Interviewer: The target is a bacterial abortive infection protein of the AbiV family. Its site spans helices and loops, with hydrophobic and charged patches.

The target sequence is: MKDNNFDEINKVLSAGSSFTIKTTEEFNKCINHILQLIKDSCFLYKVGSYGTSTFLSITIIEEVAKVHMGLYVKNIELKTKDFLKNHVSKQKIATNYTILLGKRLNEAIGVDRIKNIMKLANEKRLTQIREEALYCDVKDNNLQTPSDMIDKKFAREILLFAIESFDDNLVGHSEHSYKISDITDKIFEEIAKKF

The starting design, an 80-residue minibinder, is: QLDGLQITAEQWDEIAKRRGSFEPGKMAIFETKKHKLTQEFQARLVEARKAGKLTEEVADEILDDYSAKVIKVVAEVRAQ

Predicted structure:
Amino acid sequence: MKDNNFDEINKVLSAGSSFTIKTTEEFNKCINHILQLIKDSCFLYKVGSYGTSTFLSITIIEEVAKVHMGLYVKNIELKTKDFLKNHVSKQKIATNYTILLGKRLNEAIGVDRIKNIMKLANEKRLTQIREEALYCDVKDNNLQTPSDMIDKKFAREILLFAIESFDDNLVGHSEHSYKISDITDKIFEEIAKKF
Amino acid sequence: QLDGLQITAEQWDEIAKRRGSFEPGKMAIFETKKHKLTQEFQARLVEARKAGKLTEEVADEILDDYSAKVIKVVAEVRAQ
Repeated sequence: MKDNNFDEINKVLSAGSSFTIKTTEEFNKCINHILQLIKDSCFLYKVGSYGTSTFLSITIIEEVAKVHMGLYVKNIELKTKDFLKNHVSKQKIATNYTILLGKRLNEAIGVDRIKNIMKLANEKRLTQIREEALYCDVKDNNLQTPSDMIDKKFAREILLFAIESFDDNLVGHSEHSYKISDITDKIFEEIAKKF
Repeated sequence: QLDGLQITAEQWDEIAKRRGSFEPGKMAIFETKKHKLTQEFQARLVEARKAGKLTEEVADEILDDYSAKVIKVVAEVRAQ
């Protein structure tokens, strides 16, 4: 039985399954795209749009995984549809070692919250939260909105996690990514300051 | 055209300082080892896919093994 959400996402990803990153210039375009997503999520968080900020933060995590995979996949055969069906594995790839690499995320949100995000990715729950972050739904006979499901605390945690995932997986693969990390570090510090 | 490490050891040390991840001199060593592990990880995914065996469960196993190896390298590099 097909999963409609995964099948539709896989069709889009399969149509762009020639997504390989061949040059530093192509990589830097992806870096600039993700930087814009980080800035947009940060702006939405600051104005209190926690659902939409969370949606973008989860999208950042997925884009980090896609770009990270694109750095190493040189085989045309792998750019076909089956590899990209593994949407949850992309979230797991991007989240995989943040808890162990640096202290700043741990200092900002604590190890238990980091482990919670990793658990959500492993349990396919981040995909569900991504949808809940934008759409109203009826759950257990109750209407729920993004405002009911996503608070400031979670939006902050997932944004900081997304920035750290970007830093851990992509920064350093070009001089440009190192330079733009000055910008993303400032955003991290600003959002990490006072909850 | 993209190779592994694109920045200098000093630039890696600045990143490590900002993250609080490694003492000076260790970040580039870690990143070199992680690069090799990431190449192995990608090769295992490609091999499983070519064999028609790349399921969510197999991808999860390959990812979990990669993660365990990266965690081990973090500990080893920090202990040096």

How should I read the comparisons?

Designer: All structures and binding effects here are predicted by a model, not measured in experiments. Each round compares a substitution in the binder with the baseline, the best design so far.

Interviewer: Say what V74A does to the predicted interaction.

Designer: It tightens the modelled interaction, and V74A joins the baseline. In the binder's third helix, valine only grazes target L100 and L101, whereas alanine packs against L101. The smaller, helix-friendly residue may let the helix settle more comfortably. Binder R18 also gains packing against target D185.

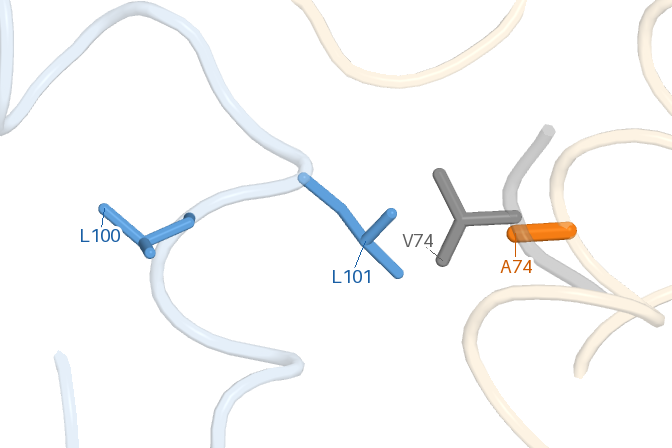
V74A near target L100 and L101, with the old side chain gray, the new one orange and target residues blue. Each close-up shows one of several predicted models, with close polar atoms joined by dashes; the text follows the consensus of the predictions, so the two can differ.

Interviewer: How does predicted binding shift, if at all, with R18L?

Designer: It shifts sharply downward in the prediction, so arginine stays. From the first helix, it hydrogen-bonds to target S181 and forms salt bridges with D182 and D185. Leucine can do neither, which probably explains the loss, though the variant cannot be placed reliably on the target.

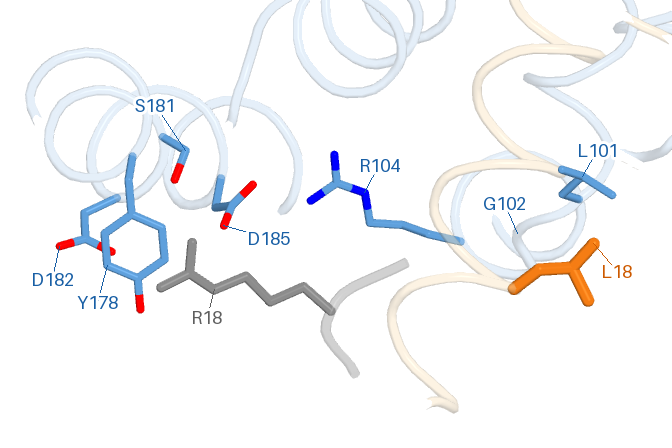
R18L laid onto the baseline's pose, near target S181, D182 and D185.

Interviewer: Does Q11D weaken the modelled interaction?

Designer: Yes, it is predicted to, and glutamine stays. This first-helix residue hydrogen-bonds to target E175 and rests against Y178. Aspartate keeps the ring contact but loses the bond. It is shorter, and its negative charge probably sits poorly near the glutamate.

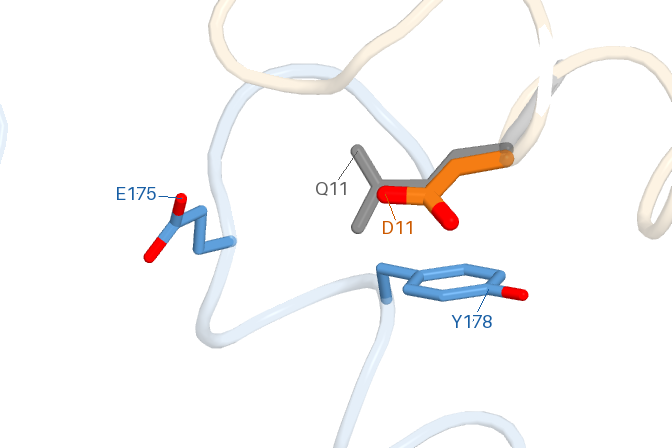
Q11D beside target E175 and Y178.

Interviewer: Is the binder expected to bind better with G4N?

Designer: No, predicted binding is about the same, so the baseline stands. Neither residue makes a lasting target contact from this loop position. Elsewhere, binder E14 gains a hydrogen bond to target Y178, while binder R18 loses its bond to target S181.

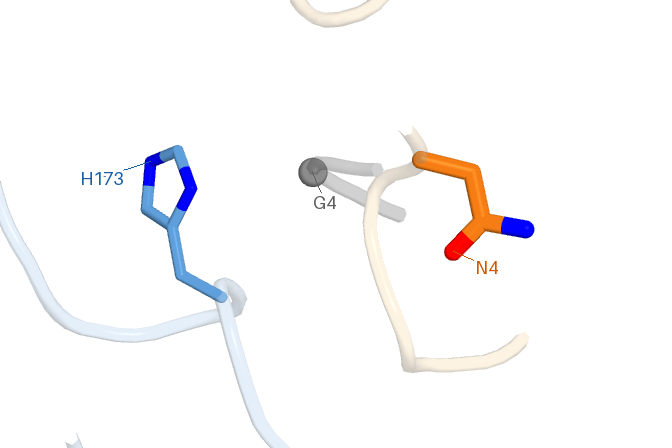
G4N shown with target H173.

Interviewer: Would ordering K50E give me a better predicted binder?

Designer: No, an equivalent one by the model, and lysine stays. It lies against target E77 from the second helix, while glutamate makes no persistent contact. Since even reversing the charge is tolerated, that contact seems to contribute little.

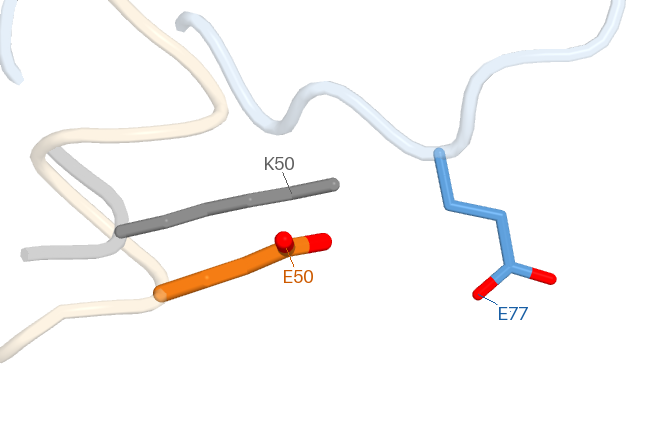
K50E shown with target E77.

Interviewer: Tell me what L45T does to the modelled interaction.

Designer: Nothing notable; the predicted interaction holds, and the baseline is unchanged. Leucine in the second helix just brushes target M69, and threonine just brushes target F83. There appears to be little hydrophobic packing to lose.

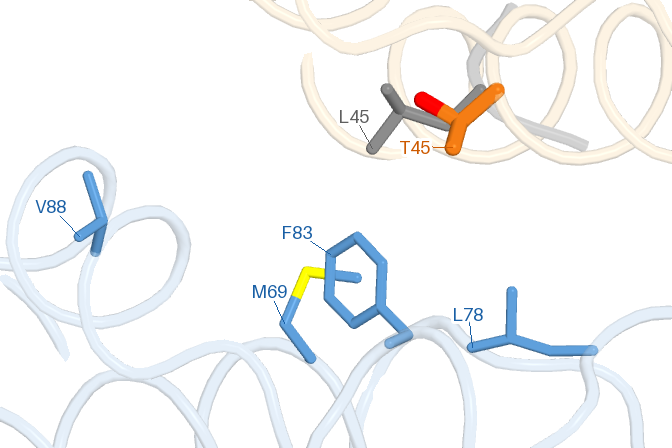
L45T among target M69, L78, F83 and V88.

Interviewer: Which way, if either, does computed binding move with I7T?

Designer: Downward, the model says, so isoleucine stays. From the binder's opening loop, it packs against target G172 and Y178. Threonine still touches G172 and hydrogen-bonds to its backbone, but loses Y178, while binder Q6 loses its packing against target H173 and S174. The new bond apparently cannot make up for the lost packing.

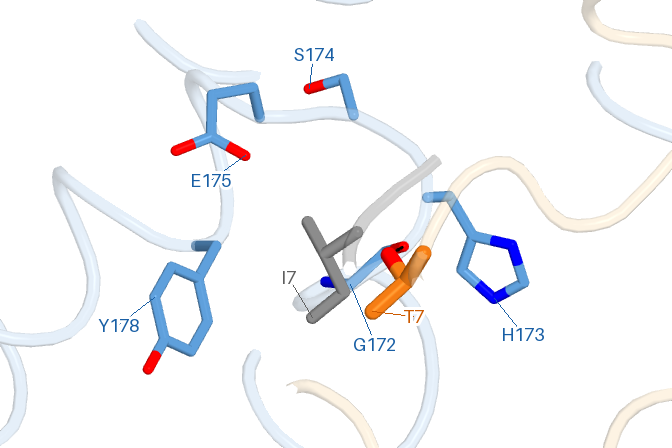
I7T beside target G172, H173, S174, E175 and Y178.

Interviewer: Does I71V weaken the predicted interaction?

Designer: No, it is essentially unaffected in the model, and the baseline stands. Both side chains reach target Y97 from the third helix, so isoleucine's extra carbon seems dispensable.

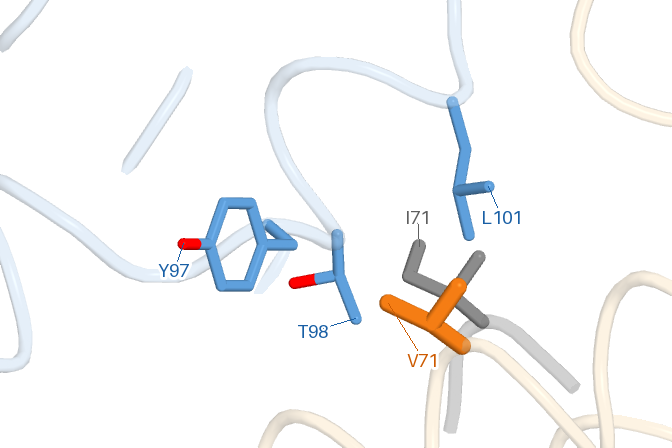
I71V near target Y97, T98 and L101.

Interviewer: Does the model have the binder binding better with R19P?

Designer: No, predicted binding is far worse, and arginine stays. This first-helix residue makes backbone-to-backbone hydrogen bonds with target K103 and R104, plus salt bridges with D167 and D168. With proline, no dependable bound arrangement emerges. Proline lacks both the charge and a backbone amide hydrogen, and may distort the helix.

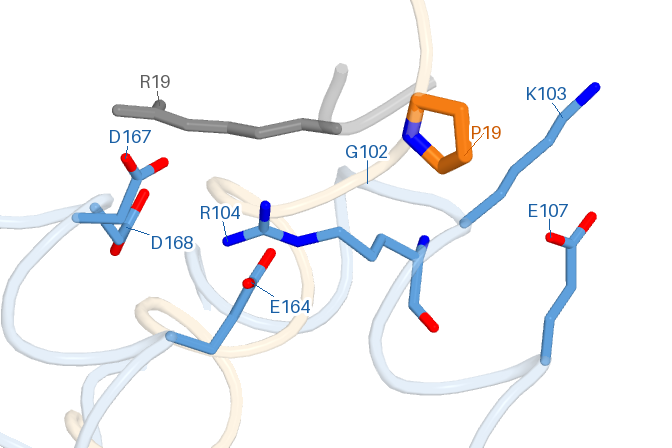
R19P laid onto the baseline's pose, near target K103, R104, D167 and D168.

Interviewer: If I order I15W, should I expect a better binder?

Designer: No, expect a far worse one; isoleucine stays. In the first helix, it packs against target V171 and Y178. Tryptophan instead lies against target D167 and D168, hydrogen-bonding to D167. Binder R18 loses its bond to target S181, and binder R19 its backbone bond to target R104. The bulky ring plausibly disturbs these neighbours.

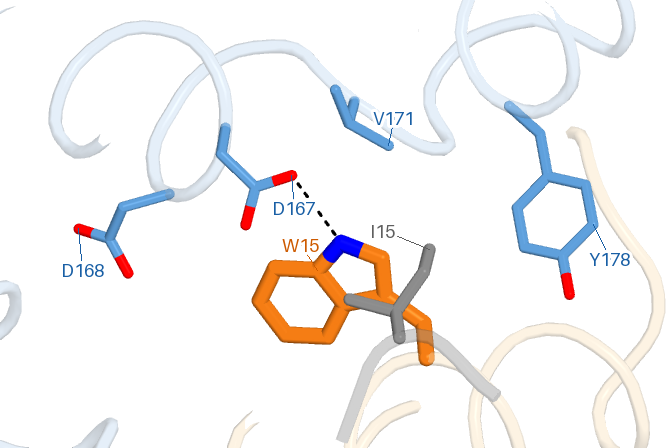
I15W among target D167, D168, V171 and Y178.

Interviewer: What does R19L do to the computed interaction?

Designer: It greatly loosens the predicted interaction, so arginine again stays. The model finds no convincing placement for the variant. Leucine suits helices and keeps its backbone amide hydrogen, but cannot form salt bridges with target D167 and D168. That suggests lost charge matters here, beyond any distortion from proline.

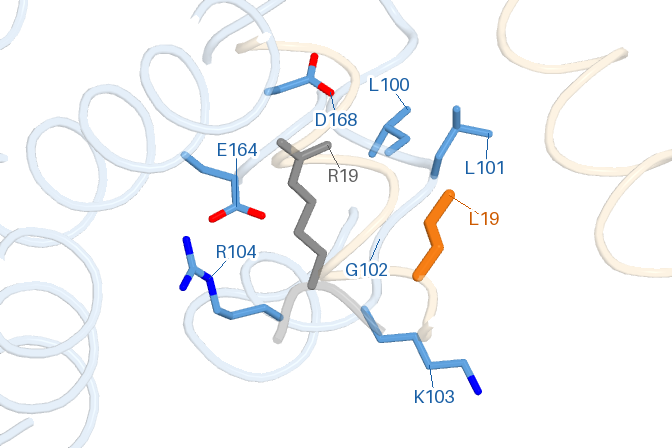
R19L laid onto the baseline's pose, near target K103, R104, E164 and D168.

Interviewer: Could you tell me whether predicted binding shifts with R49Y?

Designer: It shifts upward in the model, and R49Y joins V74A in the baseline. Arginine in the second helix touches only target L78, while tyrosine reaches L78, F83 and H87. A broad ring probably suits this hydrophobic and aromatic patch better than a flexible charged chain. Elsewhere, binder E14 gains a hydrogen bond to target Y178, and binder I15 loses contact with target V171.

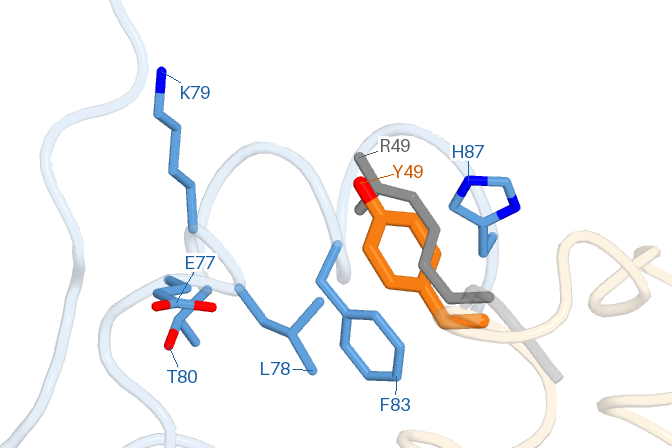
R49Y near target L78, F83 and H87.

Interviewer: On this baseline, does I71V weaken the modelled interaction?

Designer: No, the prediction is again essentially unchanged, and isoleucine stays. This time valine only skims target Y97, where isoleucine packs against it, suggesting that a snug fit at this position matters little.

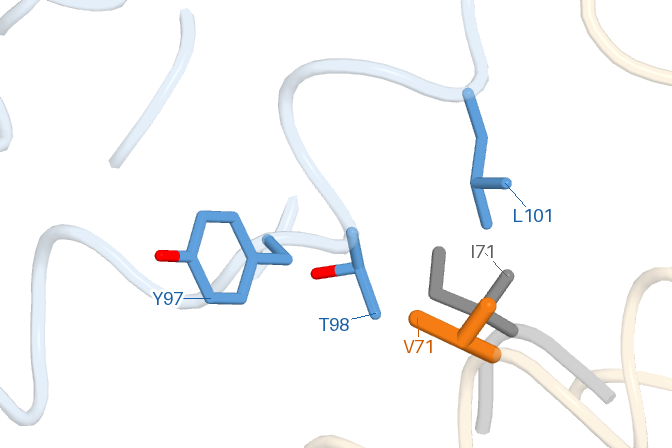
I71V shown with target Y97, T98 and L101.

Interviewer: Is binding predicted to be better with Q42Y?

Designer: Yes, better in the model, and Q42Y is carried forward. Glutamine in the second helix rests against target M69 and Y72. Tyrosine keeps both, adds packing against H68 and V73, and hydrogen-bonds to H68. Its ring probably fills the space more fully while its hydroxyl offers a polar partner. Binder L45 does lose contact with target F83.

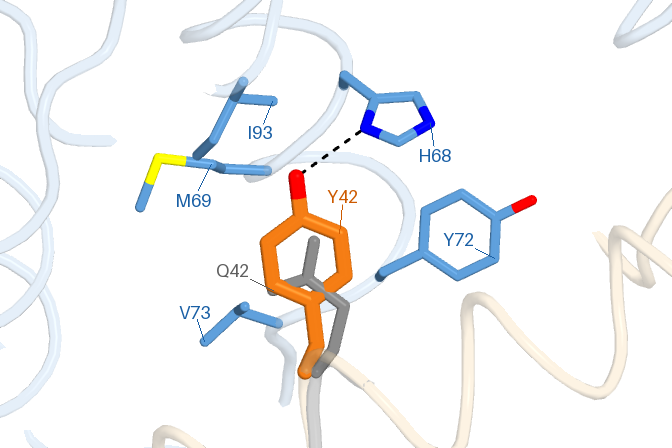
Q42Y among target H68, M69, Y72 and V73.

Interviewer: Would I15F give me a better predicted binder than I have now?

Designer: No, a comparable one by prediction, so the baseline stands. Isoleucine now touches target Y178, whereas phenylalanine touches D167 and V171. Binder R18 trades its salt bridge with target D167 for one with D182 and loses its bond to S181. Unlike tryptophan, this smaller ring leaves binder R19's backbone bonds intact, which may be why it is tolerated.

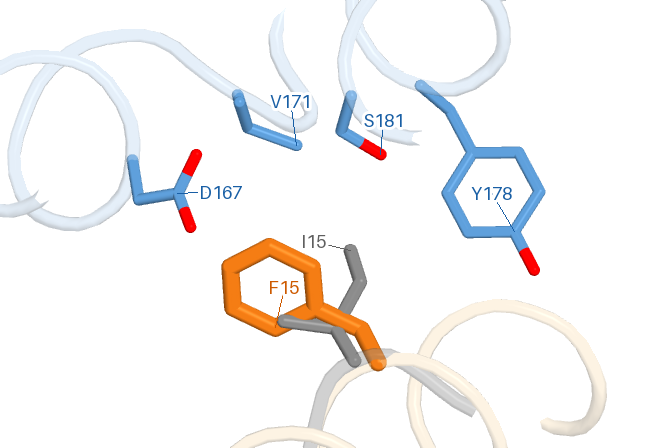
I15F among target D167, V171, Y178 and S181.

Interviewer: Say what I7M does to the modelled interaction.

Designer: Nothing much; the predicted interaction holds, and isoleucine stays. Methionine preserves the packing against target G172 and Y178. Taken with threonine's result, this suggests the loop needs a hydrophobic side chain long enough to reach the target's ring.

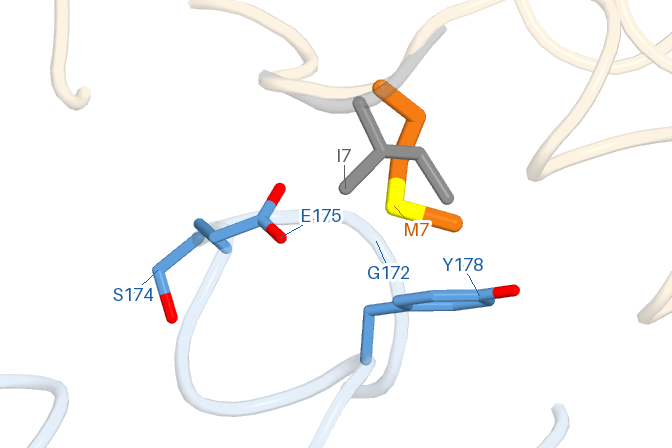
I7M beside target G172, S174, E175 and Y178.

Interviewer: How does computed binding shift, if at all, with R19K?

Designer: It doesn't shift appreciably in the model, and arginine is retained. Lysine keeps the backbone bonds to target K103 and R104 and the salt bridge with D167, and pairs with E164 in place of D168. It also sits near the like charge of target R104. Given the leucine and proline results, positive charge looks like the main requirement.

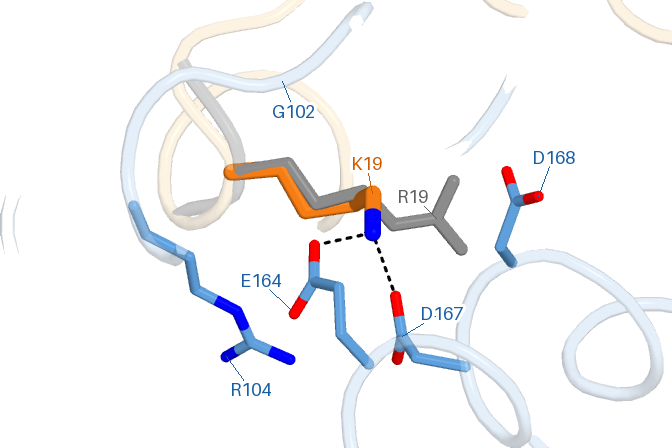
R19K near target R104, E164, D167 and D168.

Interviewer: Does Q6N weaken the predicted interaction?

Designer: No, the modelled interaction is much the same, and glutamine stays. Both loop residues bond through their backbone to that of target G172 and pack against H173. Asparagine loses contact with target S174 but adds a hydrogen bond to the backbone of H173. The shared backbone bond may matter more than side-chain length.

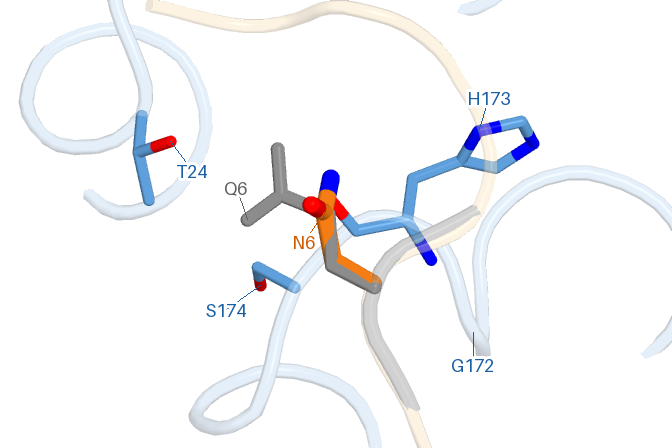
Q6N beside target G172, H173 and S174.

Interviewer: Which design comes out best overall?

Designer: V74A+R49Y+Q42Y, which is predicted to bind far better than the start, with a confidently modelled interface.

Its sequence is: QLDGLQITAEQWDEIAKRRGSFEPGKMAIFETKKHKLTQEFYARLVEAYKAGKLTEEVADEILDDYSAKVIKVAAEVRAQ

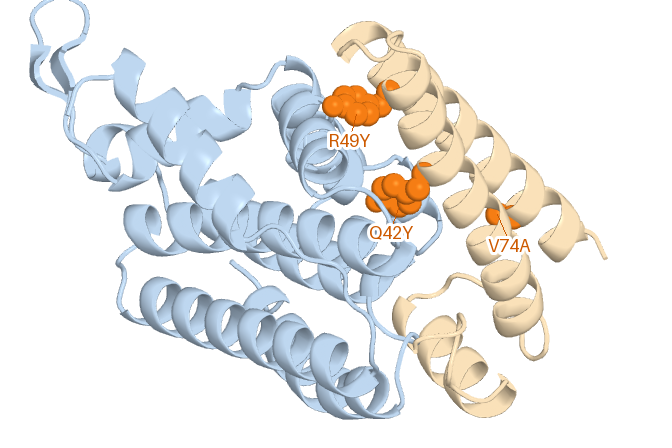
The final complex, with the target pale blue, the binder pale orange and the side chains of V74A+R49Y+Q42Y as orange spheres.

Interviewer: What does this target want from a binder?

Designer: The predictions favor positive charge facing the target's acidic patch around D167, D168 and D185, with arginine at binder position 18 and arginine or lysine at 19. Nearby, they favor isoleucine or methionine at binder position 7 to reach target Y178, glutamine at 11 to bond with target E175, and isoleucine or phenylalanine at 15.

Along the binder's second helix, they favor tyrosine at 42, against target H68, M69, Y72 and V73, and at 49, where target F83 is the contact that persists in the final design. At binder position 74, small alanine is preferred to valine beside target L101. Binder positions 4, 6, 45, 50 and 71 tolerate the substitutions tried.

The predictions argue against removing the binder's charge at 18 or 19, placing aspartate at 11, using a short polar residue at 7, or enlarging 15 to tryptophan.